Designing a nanobody against a Luteibacter DUF4224 domain-containing protein

A tryptophan, set in a helix, is the most distinctive residue of this site on the DUF4224 domain-containing protein from Luteibacter. The rest of the site mixes hydrophobic and polar side chains from helices and loops. All structures and binding effects described here are computed, and none is measured.

Target sequence: MALFLTRDELVEISDRKQRAKVAAWLTANGYRFEIAADGWPRVLRAAVEAKLMPTSGKRTIQRKEPDFSAYGTSTKAA

Starting nanobody: QVQLVETGGGLVQAGGSLRLSCATSGFTYSLFYAGWYRQAPGKERELVASISAFGRISYADSVKGRFTISRDNAKNTISLEMNSLKPDDTAVYYCNIREAANPDEDNWGQGTQVTVSS

Backbone model:
Amino acid sequence: MALFLTRDELVEISDRKQRAKVAAWLTANGYRFEIAADGWPRVLRAAVEAKLMPTSGKRTIQRKEPDFSAYGTSTKAA
Amino acid sequence: QVQLVETGGGLVQAGGSLRLSCATSGFTYSLFYAGWYRQAPGKERELVASISAFGRISYADSVKGRFTISRDNAKNTISLEMNSLKPDDTAVYYCNIREAANPDEDNWGQGTQVTVSS
Repeated sequence: MALFLTRDELVEISDRKQRAKVAAWLTANGYRFEIAADGWPRVLRAAVEAKLMPTSGKRTIQRKEPDFSAYGTSTKAA
Repeated sequence: QVQLVETGGGLVQAGGSLRLSCATSGFTYSLFYAGWYRQAPGKERELVASISAFGRISYADSVKGRFTISRDNAKNTISLEMNSLKPDDTAVYYCNIREAANPDEDNWGQGTQVTVSS
């Protein structure tokens, strides 16, 4: 299983075929991403799973602020 | 607007089987979290089984080996096959979906009653 979403998956969730439009859609919907050398956004699978999971659970997973410097430049941090 | 309808509940003897279905109204999106939850009277709602947006399946310990969650894209349904039912499984069962395309929307069905008699 790849670390990042595939291009097909990005096209599917955004209903966009152009990489710039995919990136704009990700920003508008609160997804964090970086732009790869080929111009396509890189979105971690773990980030998508975390965003979609219920907020219940044994620990408060979203309580700590992530270290964005470890992932490179964030385009729209909330 | 996504709508969810649970069916397949009912009264069954201990040791019996039921199959719950969660039908979506309209189009099923390709990347979504789906879960079955249950709530017995006087208890908190608990997660029973889930399938992540990328197909990872998880079960509560109390149902592992007895329940099977599945997704049928051709029929736009999420199913919960329940075998070897116990009186402790008696609850209202709810379907829940969160779509990657609409990540801020939490979608729940109305629930279906499962009653297991001893």

Numbering is sequential along each chain, not by an antibody scheme, and residues belong to the nanobody unless marked as the target's. Each round mutates the template, the best design so far.

What does tyrosine in place of Arg56, in the CDR2 loop, do to the starting design?

Result: The mutation is predicted to stabilize the complex and enters the template. The starting design has no reliable pose for comparison, and Tyr56 only grazes target Glu49, so the contacts do not explain the gain.

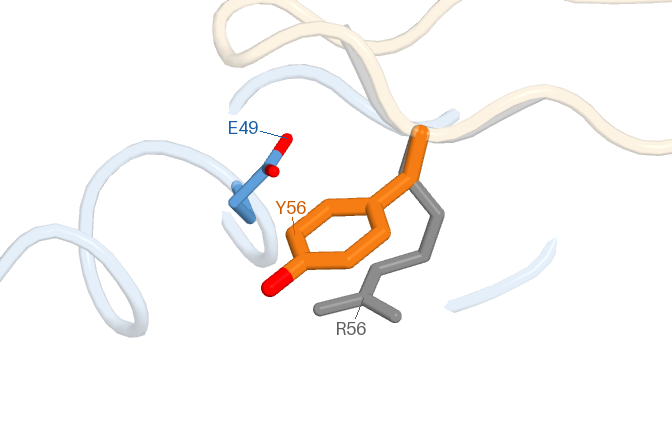
Tyrosine (orange) in place of Arg56 (gray) near target Glu49 (blue), with the old binder laid onto the new pose. Here and below, any dashes link polar atoms that lie close in one sampled model; some don't hold up in repeat predictions, and the text doesn't count them.

How does CDR3 take isoleucine in place of Ala100 and tyrosine in place of Glu105?

Result: The calculation strongly disfavors the pair and finds no dependable pose. Ala100 rests against target Ile13 and hydrogen-bonds through its backbone to target Tyr31, while Glu105 has no steady partner. Branched isoleucine may crowd that spot, though neither mutation is tested alone.

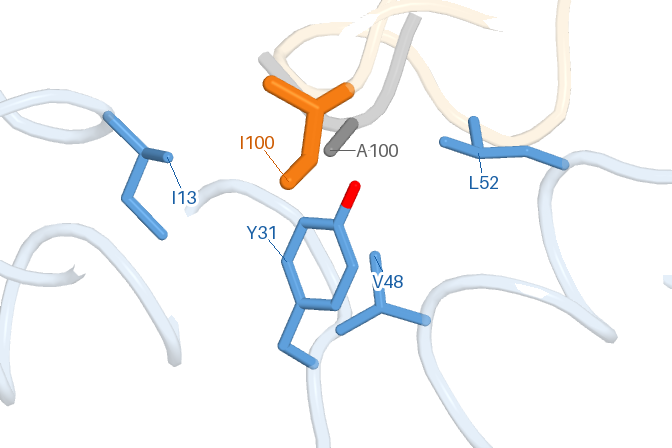
Isoleucine in place of Ala100, with target Ile13, Tyr31, Val48 and Leu52.

In CDR1, what follows from valine in place of Tyr29 and arginine in place of Ser30?

Result: A large destabilization is predicted, and the pose becomes uncertain. Tyr29 only brushes target Glu12, but Ser30 hydrogen-bonds to it through both backbone and side chain. Arginine, despite its complementary charge, may be too long for that arrangement.

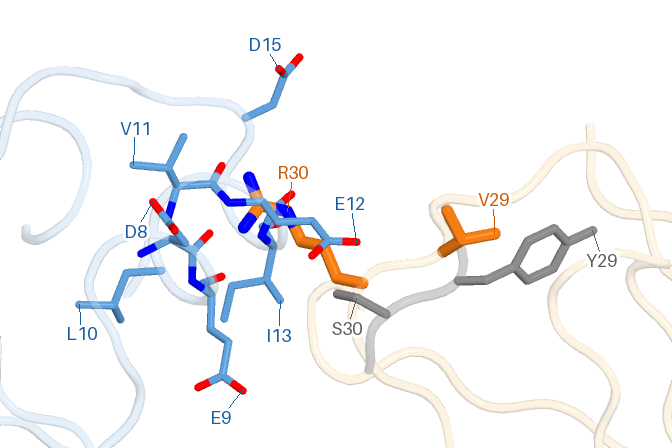
Valine in place of Tyr29 and arginine in place of Ser30, laid onto the earlier pose near target Glu9, Glu12 and Ile13.

What about glycine in place of Tyr29, alone?

Result: The calculation favors it, and it is carried forward. Like tyrosine, glycine makes only faint contact with target Glu12. The pose shifts, so the benefit may come from a less bulky, more flexible loop.

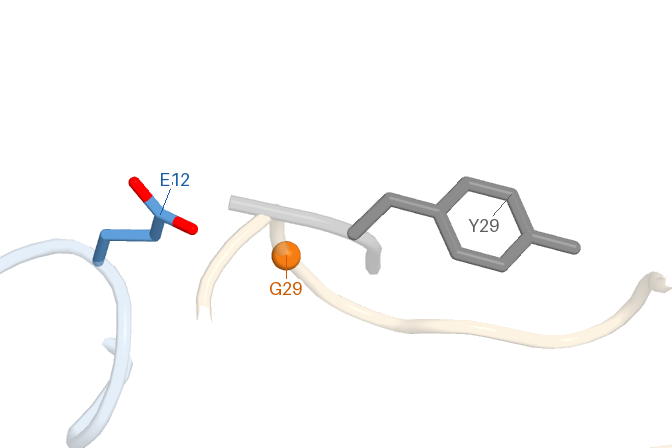
Glycine in place of Tyr29 near target Glu12, with the old binder laid onto the new pose.

How do tyrosine in place of Leu31, in CDR1, and arginine in place of Glu105 fare?

Result: They are predicted to destabilize the complex, so the template stands. The tyrosine keeps leucine's contacts with target Glu9 and Ile13 and adds target Glu12, while Arg105 finds no steady partner. In the shifted pose, however, Ser30 loses its backbone bond to target Glu12 and Ala101 leaves target Ile13. These losses may outweigh the added contact.

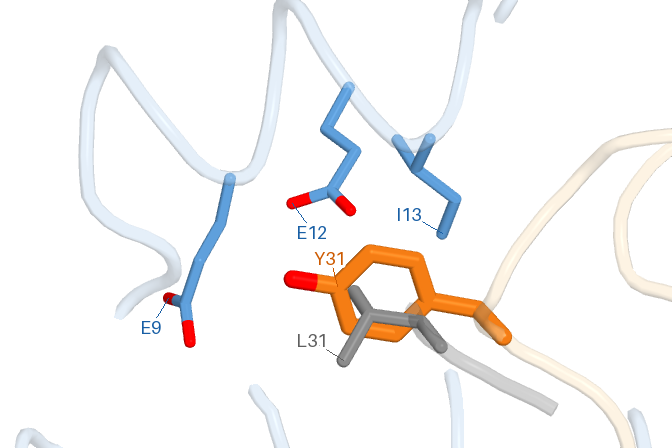
Tyrosine in place of Leu31, with target Glu9, Glu12 and Ile13.

What is the effect of tyrosine in place of Phe32, in CDR1?

Result: It is strongly disfavored, leaving no trustworthy pose. Phe32 hardly reaches target Leu52, so its contacts say little. Perhaps the ring supports the nanobody's own loops in a space unsuited to a hydroxyl.

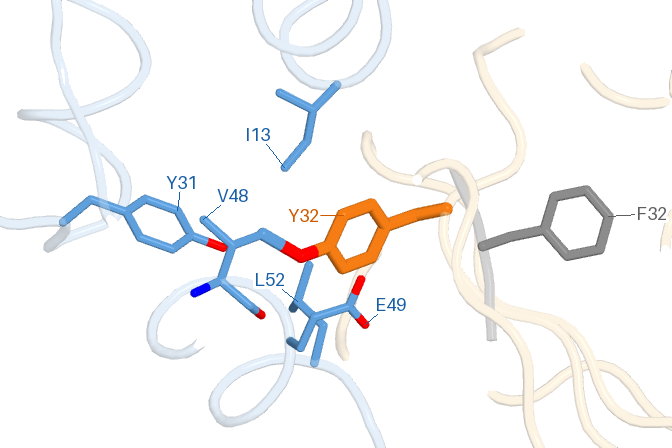
Tyrosine in place of Phe32, with target Ile13, Val48 and Leu52.

And if tyrosine in place of Phe32 comes with tyrosine in place of Phe54, in CDR2?

Result: The predicted destabilization is again large, with no settled pose. Phe54 lies against target Leu5, Arg45, Val48 and Glu49. Since Tyr32 alone is so costly, this round reveals little about position 54.

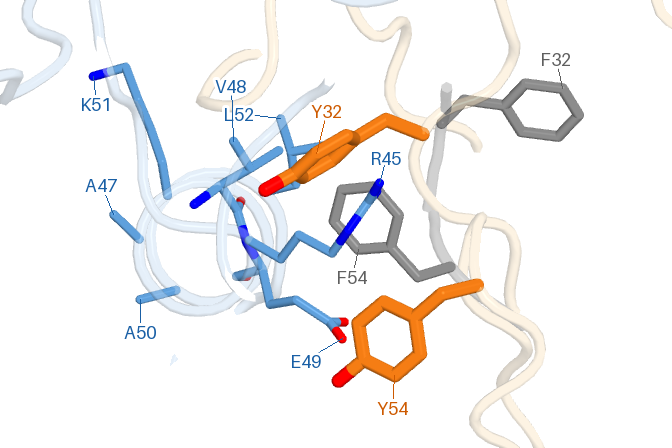
Tyrosines in place of Phe32 and Phe54, laid onto the earlier pose near target Arg45, Val48, Glu49 and Leu52.

What comes of glycine in place of Leu31 with alanine in place of Pro103, in CDR3?

Result: The calculation heavily disfavors them and cannot place the binder reliably. Leu31 leans on target Glu9 and Ile13, and Pro103 on target Tyr31 and Lys51. Both mutations remove hydrocarbon surface and loosen the backbone, so either could be responsible.

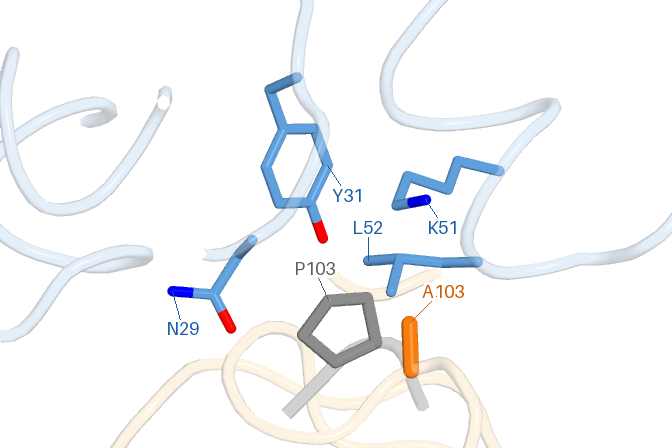
Alanine in place of Pro103, with target Asn29, Tyr31, Lys51 and Leu52.

How does the template respond to proline in place of Ala53, in CDR2, tyrosine in place of Phe54 and arginine in place of Glu105?

Result: The trio is predicted to stabilize the complex and is kept. In a shifted pose, Pro53 presses against target Val48, Glu49 and Leu52, where alanine only skims the last two. Tyr54 gives up target Leu5 and Val48 but hydrogen-bonds to target Glu9 and, through its backbone, to target Glu49. Arg105 just reaches target Glu65, and Arg98 gains a bond to the backbone of target Leu52. No single mutation can take the credit.

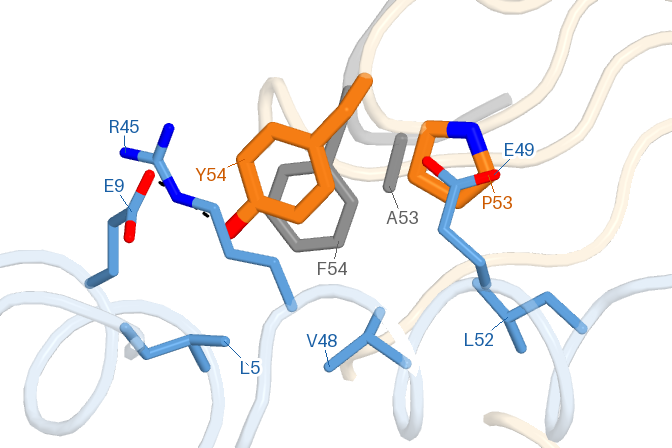
Proline in place of Ala53 and tyrosine in place of Phe54, with target Glu9, Arg45, Val48, Glu49 and Leu52.

What happens with proline in place of Ile57, in CDR2, and serine in place of Glu99, in CDR3?

Result: This pair is favored and joins the template. Before and after, position 57 has no steady contact and position 99 only grazes target Leu52, suggesting an indirect effect, perhaps less negative charge near a glutamate-rich site. As the pose shifts, Gly29 takes over from Ser30 the backbone bond to target Glu12, Leu31 reaches target Leu5, and Tyr33 meets target Glu49. Ser52 loses its bond to that same Glu49, and Pro53 leaves target Val48.

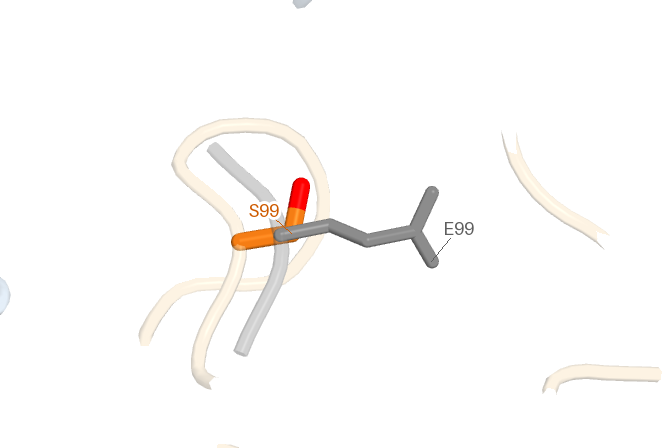
Serine in place of Glu99, with no target residue close enough to draw.

Where do histidine in place of Gly29 and phenylalanine in place of Tyr54 lead?

Result: The calculation disfavors them. His29 touches target Glu12 without glycine's backbone bond. In the current template Tyr54 hydrogen-bonds to the backbone of target Arg45, which phenylalanine, lacking the hydroxyl, cannot do. Ser52 regains its bond to target Glu49, apparently too little compensation.

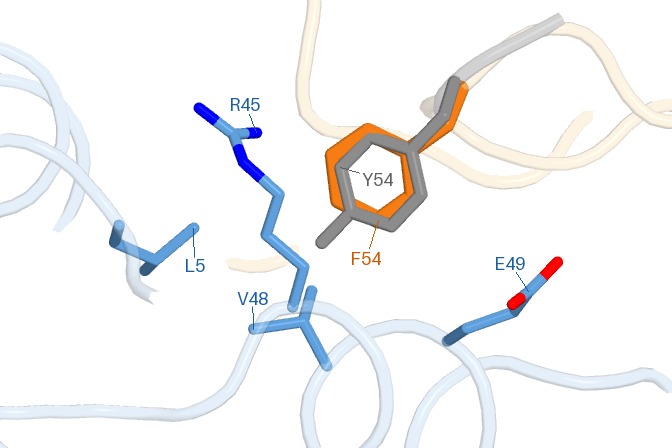
Phenylalanine in place of Tyr54, with target Leu5, Arg45, Val48 and Glu49.

What of serine in place of Gly29, phenylalanine in place of Tyr54 and proline in place of Ala100?

Result: Together they are predicted to destabilize the complex greatly. Pro100 keeps alanine's contacts and adds target Leu52, but the hydrogen bonds from positions 29 and 54 disappear. Packing is reshuffled, with framework Leu47 leaving target Pro54. New contacts, such as Phe54 with target Leu5 and Val48, seem not to repay the losses.

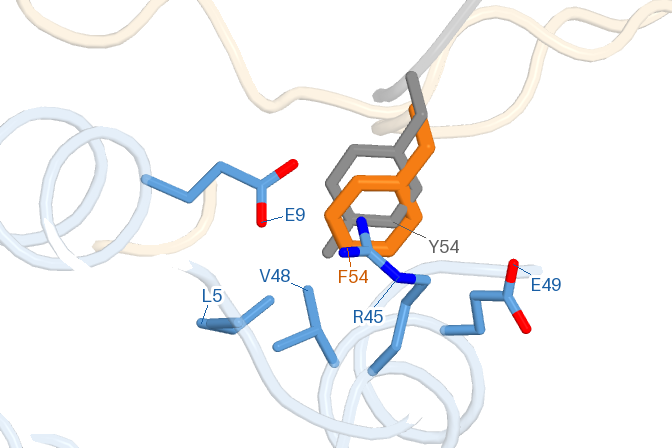
Phenylalanine in place of Tyr54 near target Leu5, Arg45, Val48 and Glu49, with the old binder laid onto the new pose.

How do histidine in place of Tyr54 and tyrosine in place of Ser99 compare with the template?

Result: They are strongly disfavored. His54 hydrogen-bonds to target Glu49 instead of the backbone of target Arg45, possibly because its ring has less reach. Tyr99, for all its bulk, still only brushes target Leu52.

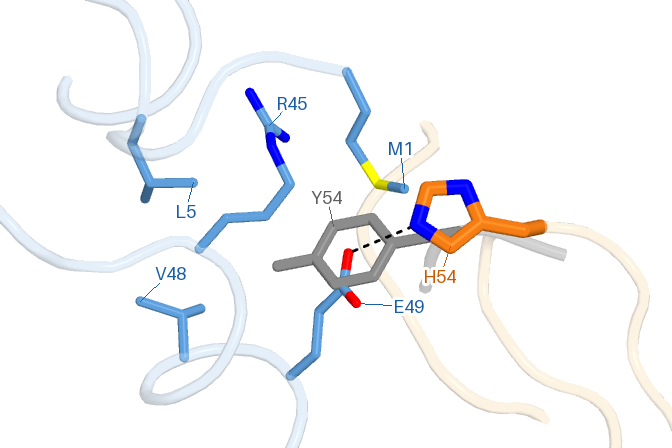
Histidine in place of Tyr54, with target Leu5, Arg45, Val48 and Glu49.

What does proline in place of Phe32 do?

Result: It brings a large predicted destabilization and no reliable pose. Losing a faint contact with target Leu52 hardly accounts for that. With tyrosine also disfavored here, Phe32 probably helps shape the binding loops.

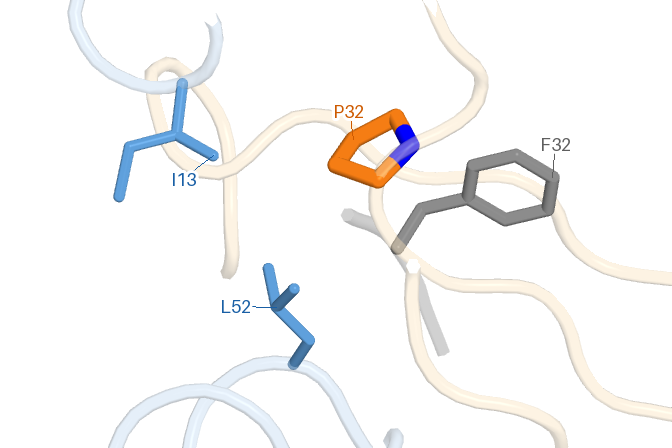
Proline in place of Phe32, with target Ile13 and Leu52.

How does lysine in place of Ala100 fare?

Result: The calculation strongly disfavors it, and the pose is left uncertain. Alanine's methyl sits against target Ile13, a hydrophobic setting where a long, charged side chain is likely to fit poorly.

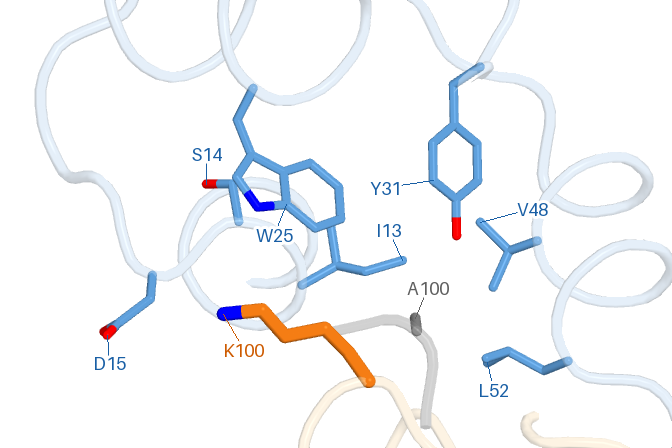
Lysine in place of Ala100, with target Ile13, Trp25, Tyr31, Val48 and Leu52.

What follows from arginine in place of Thr28, in CDR1, and arginine in place of Tyr56?

Result: The pair is predicted to stabilize the complex and makes the new template. Where threonine only skims target Glu12, Arg28 hydrogen-bonds to the backbones of target Glu12 and Ile13 and lies against target Asp15. Tyr56 has no steady contact by now, whereas the restored Arg56 forms a salt bridge with target Glu49. The pose shifts, Pro103 gains target Asn29, and Gly29 loses its backbone bond. Long, positive side chains plausibly suit these acidic patches, although the first round suggests that Arg56's value depends on context.

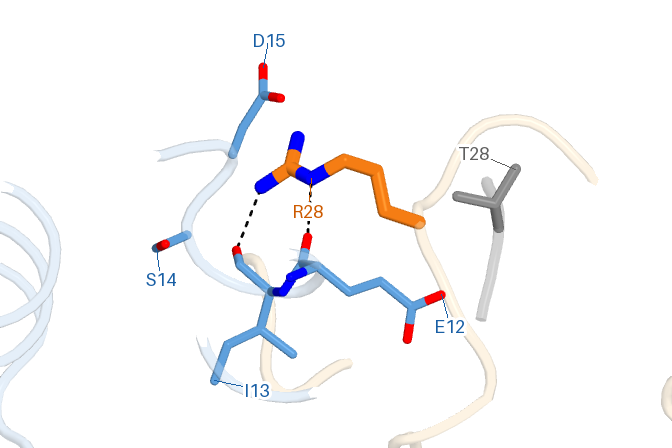
Arginine in place of Thr28, with target Glu12, Ile13, Ser14 and Asp15.

How does CDR2 take leucine in place of Ser50, tryptophan in place of Pro53 and aspartate in place of Tyr54?

Result: This set is heavily disfavored. Leu50 meets target Pro54 and Trp53 covers target Val48, Glu49 and Leu52, but Tyr33 and Leu47 both lose target Pro54. Asp54 trades target Arg45 for target Met1. The added bulk may displace contacts worth more than those it creates.

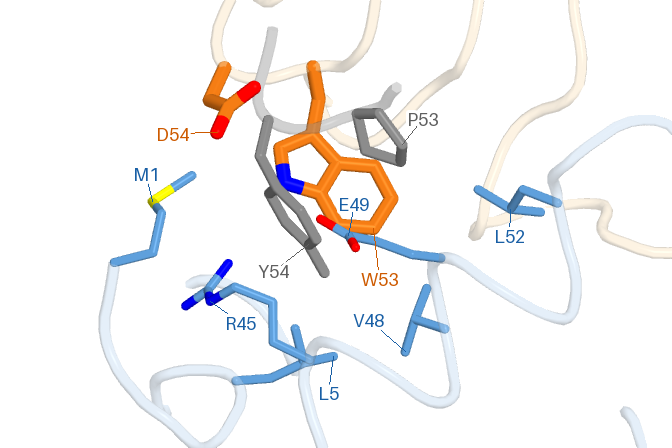
Tryptophan in place of Pro53 and aspartate in place of Tyr54, with target Met1, Arg45, Val48, Glu49 and Leu52.

What about methionine in place of Ala100 with serine in place of Pro103?

Result: A large destabilization is predicted. Met100 keeps alanine's contacts and reaches further, to target Leu5, Trp25 and Val48. However, Ser103 loses proline's hold on target Asn29, Tyr31 and Lys51, and Ala101 leaves target Ile13. Methionine may crowd the loop, or losing proline may mask a benefit.

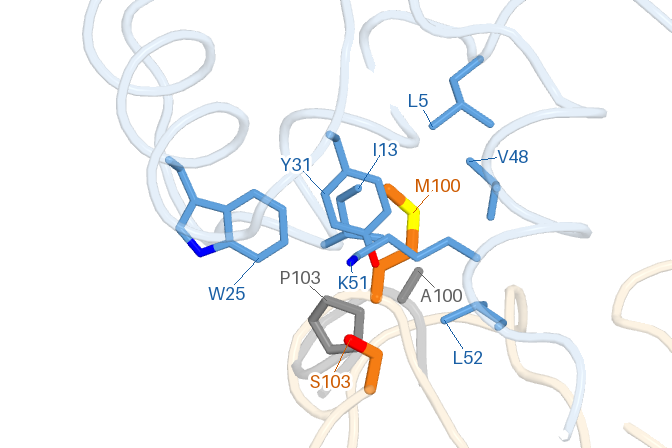
Methionine in place of Ala100 and serine in place of Pro103, with target Ile13, Trp25, Tyr31 and Lys51.

What comes of isoleucine in place of Tyr33, in CDR1, and arginine in place of Ser52, in CDR2?

Result: The calculation strongly disfavors the pair. Tyr33 spans target Glu49, Leu52, Met53 and Pro54, while the smaller isoleucine keeps only the middle two. Arg52 gains a salt bridge with target Glu49, but Tyr54 loses its bond to target Arg45, apparently a poor exchange.

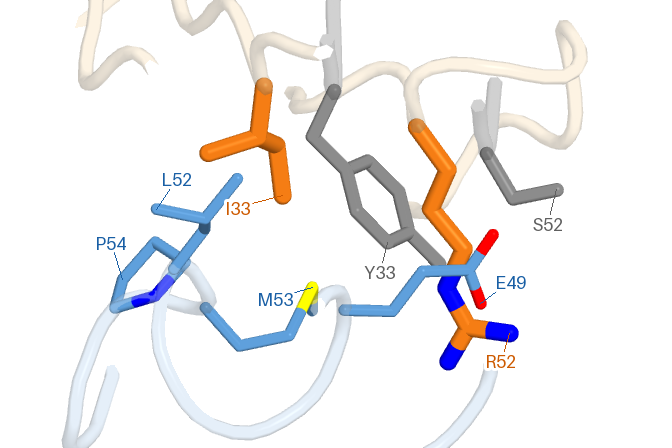
Isoleucine in place of Tyr33 and arginine in place of Ser52, with target Glu49, Leu52, Met53 and Pro54.

The best design overall is the template from round sixteen, which the calculation strongly favors over the start. It carries Arg28, Gly29, Pro53, Tyr54, Pro57, Ser99 and Arg105, with position 56 back at arginine.

Final nanobody: QVQLVETGGGLVQAGGSLRLSCATSGFRGSLFYAGWYRQAPGKERELVASISPYGRPSYADSVKGRFTISRDNAKNTISLEMNSLKPDDTAVYYCNIRSAANPDRDNWGQGTQVTVSS

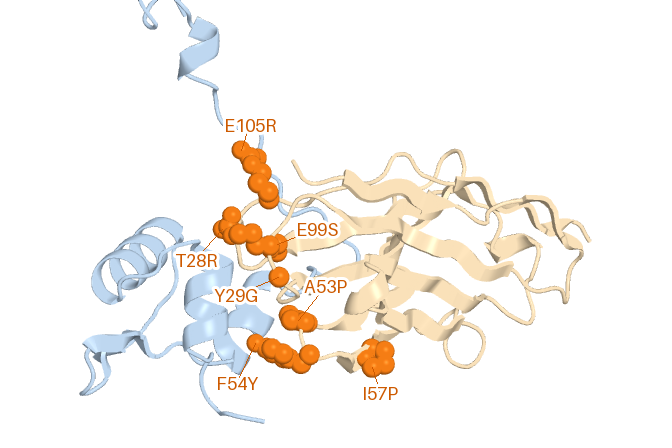
The final complex, with the target pale blue, the binder pale orange and side chains that differ from the start as orange spheres.

The predictions favor a binder that meets the target's hydrophobic surface with modest nonpolar side chains: Leu31, Ala100 and Ala101 around target Ile13, and Pro103 against target Tyr31. They also favor a broad aromatic ring at position 33, spanning target Glu49, Leu52, Met53 and Pro54, with Leu47 and Arg98 sharing that patch. For polar contacts they favor tyrosine at 54, bonded to the backbone of target Arg45, and arginines at 28 and 56, near target Glu12 and Glu49 respectively. Most of these preferences come from combined mutations, so individual credit is uncertain.

Single mutations give the clearest advice: the calculation favors glycine over tyrosine at 29, phenylalanine kept at 32, and alanine over lysine at 100. It disfavors the combinations that enlarge Ala100, trim Tyr33 or Pro103, or replace Tyr54, even when they create new contacts.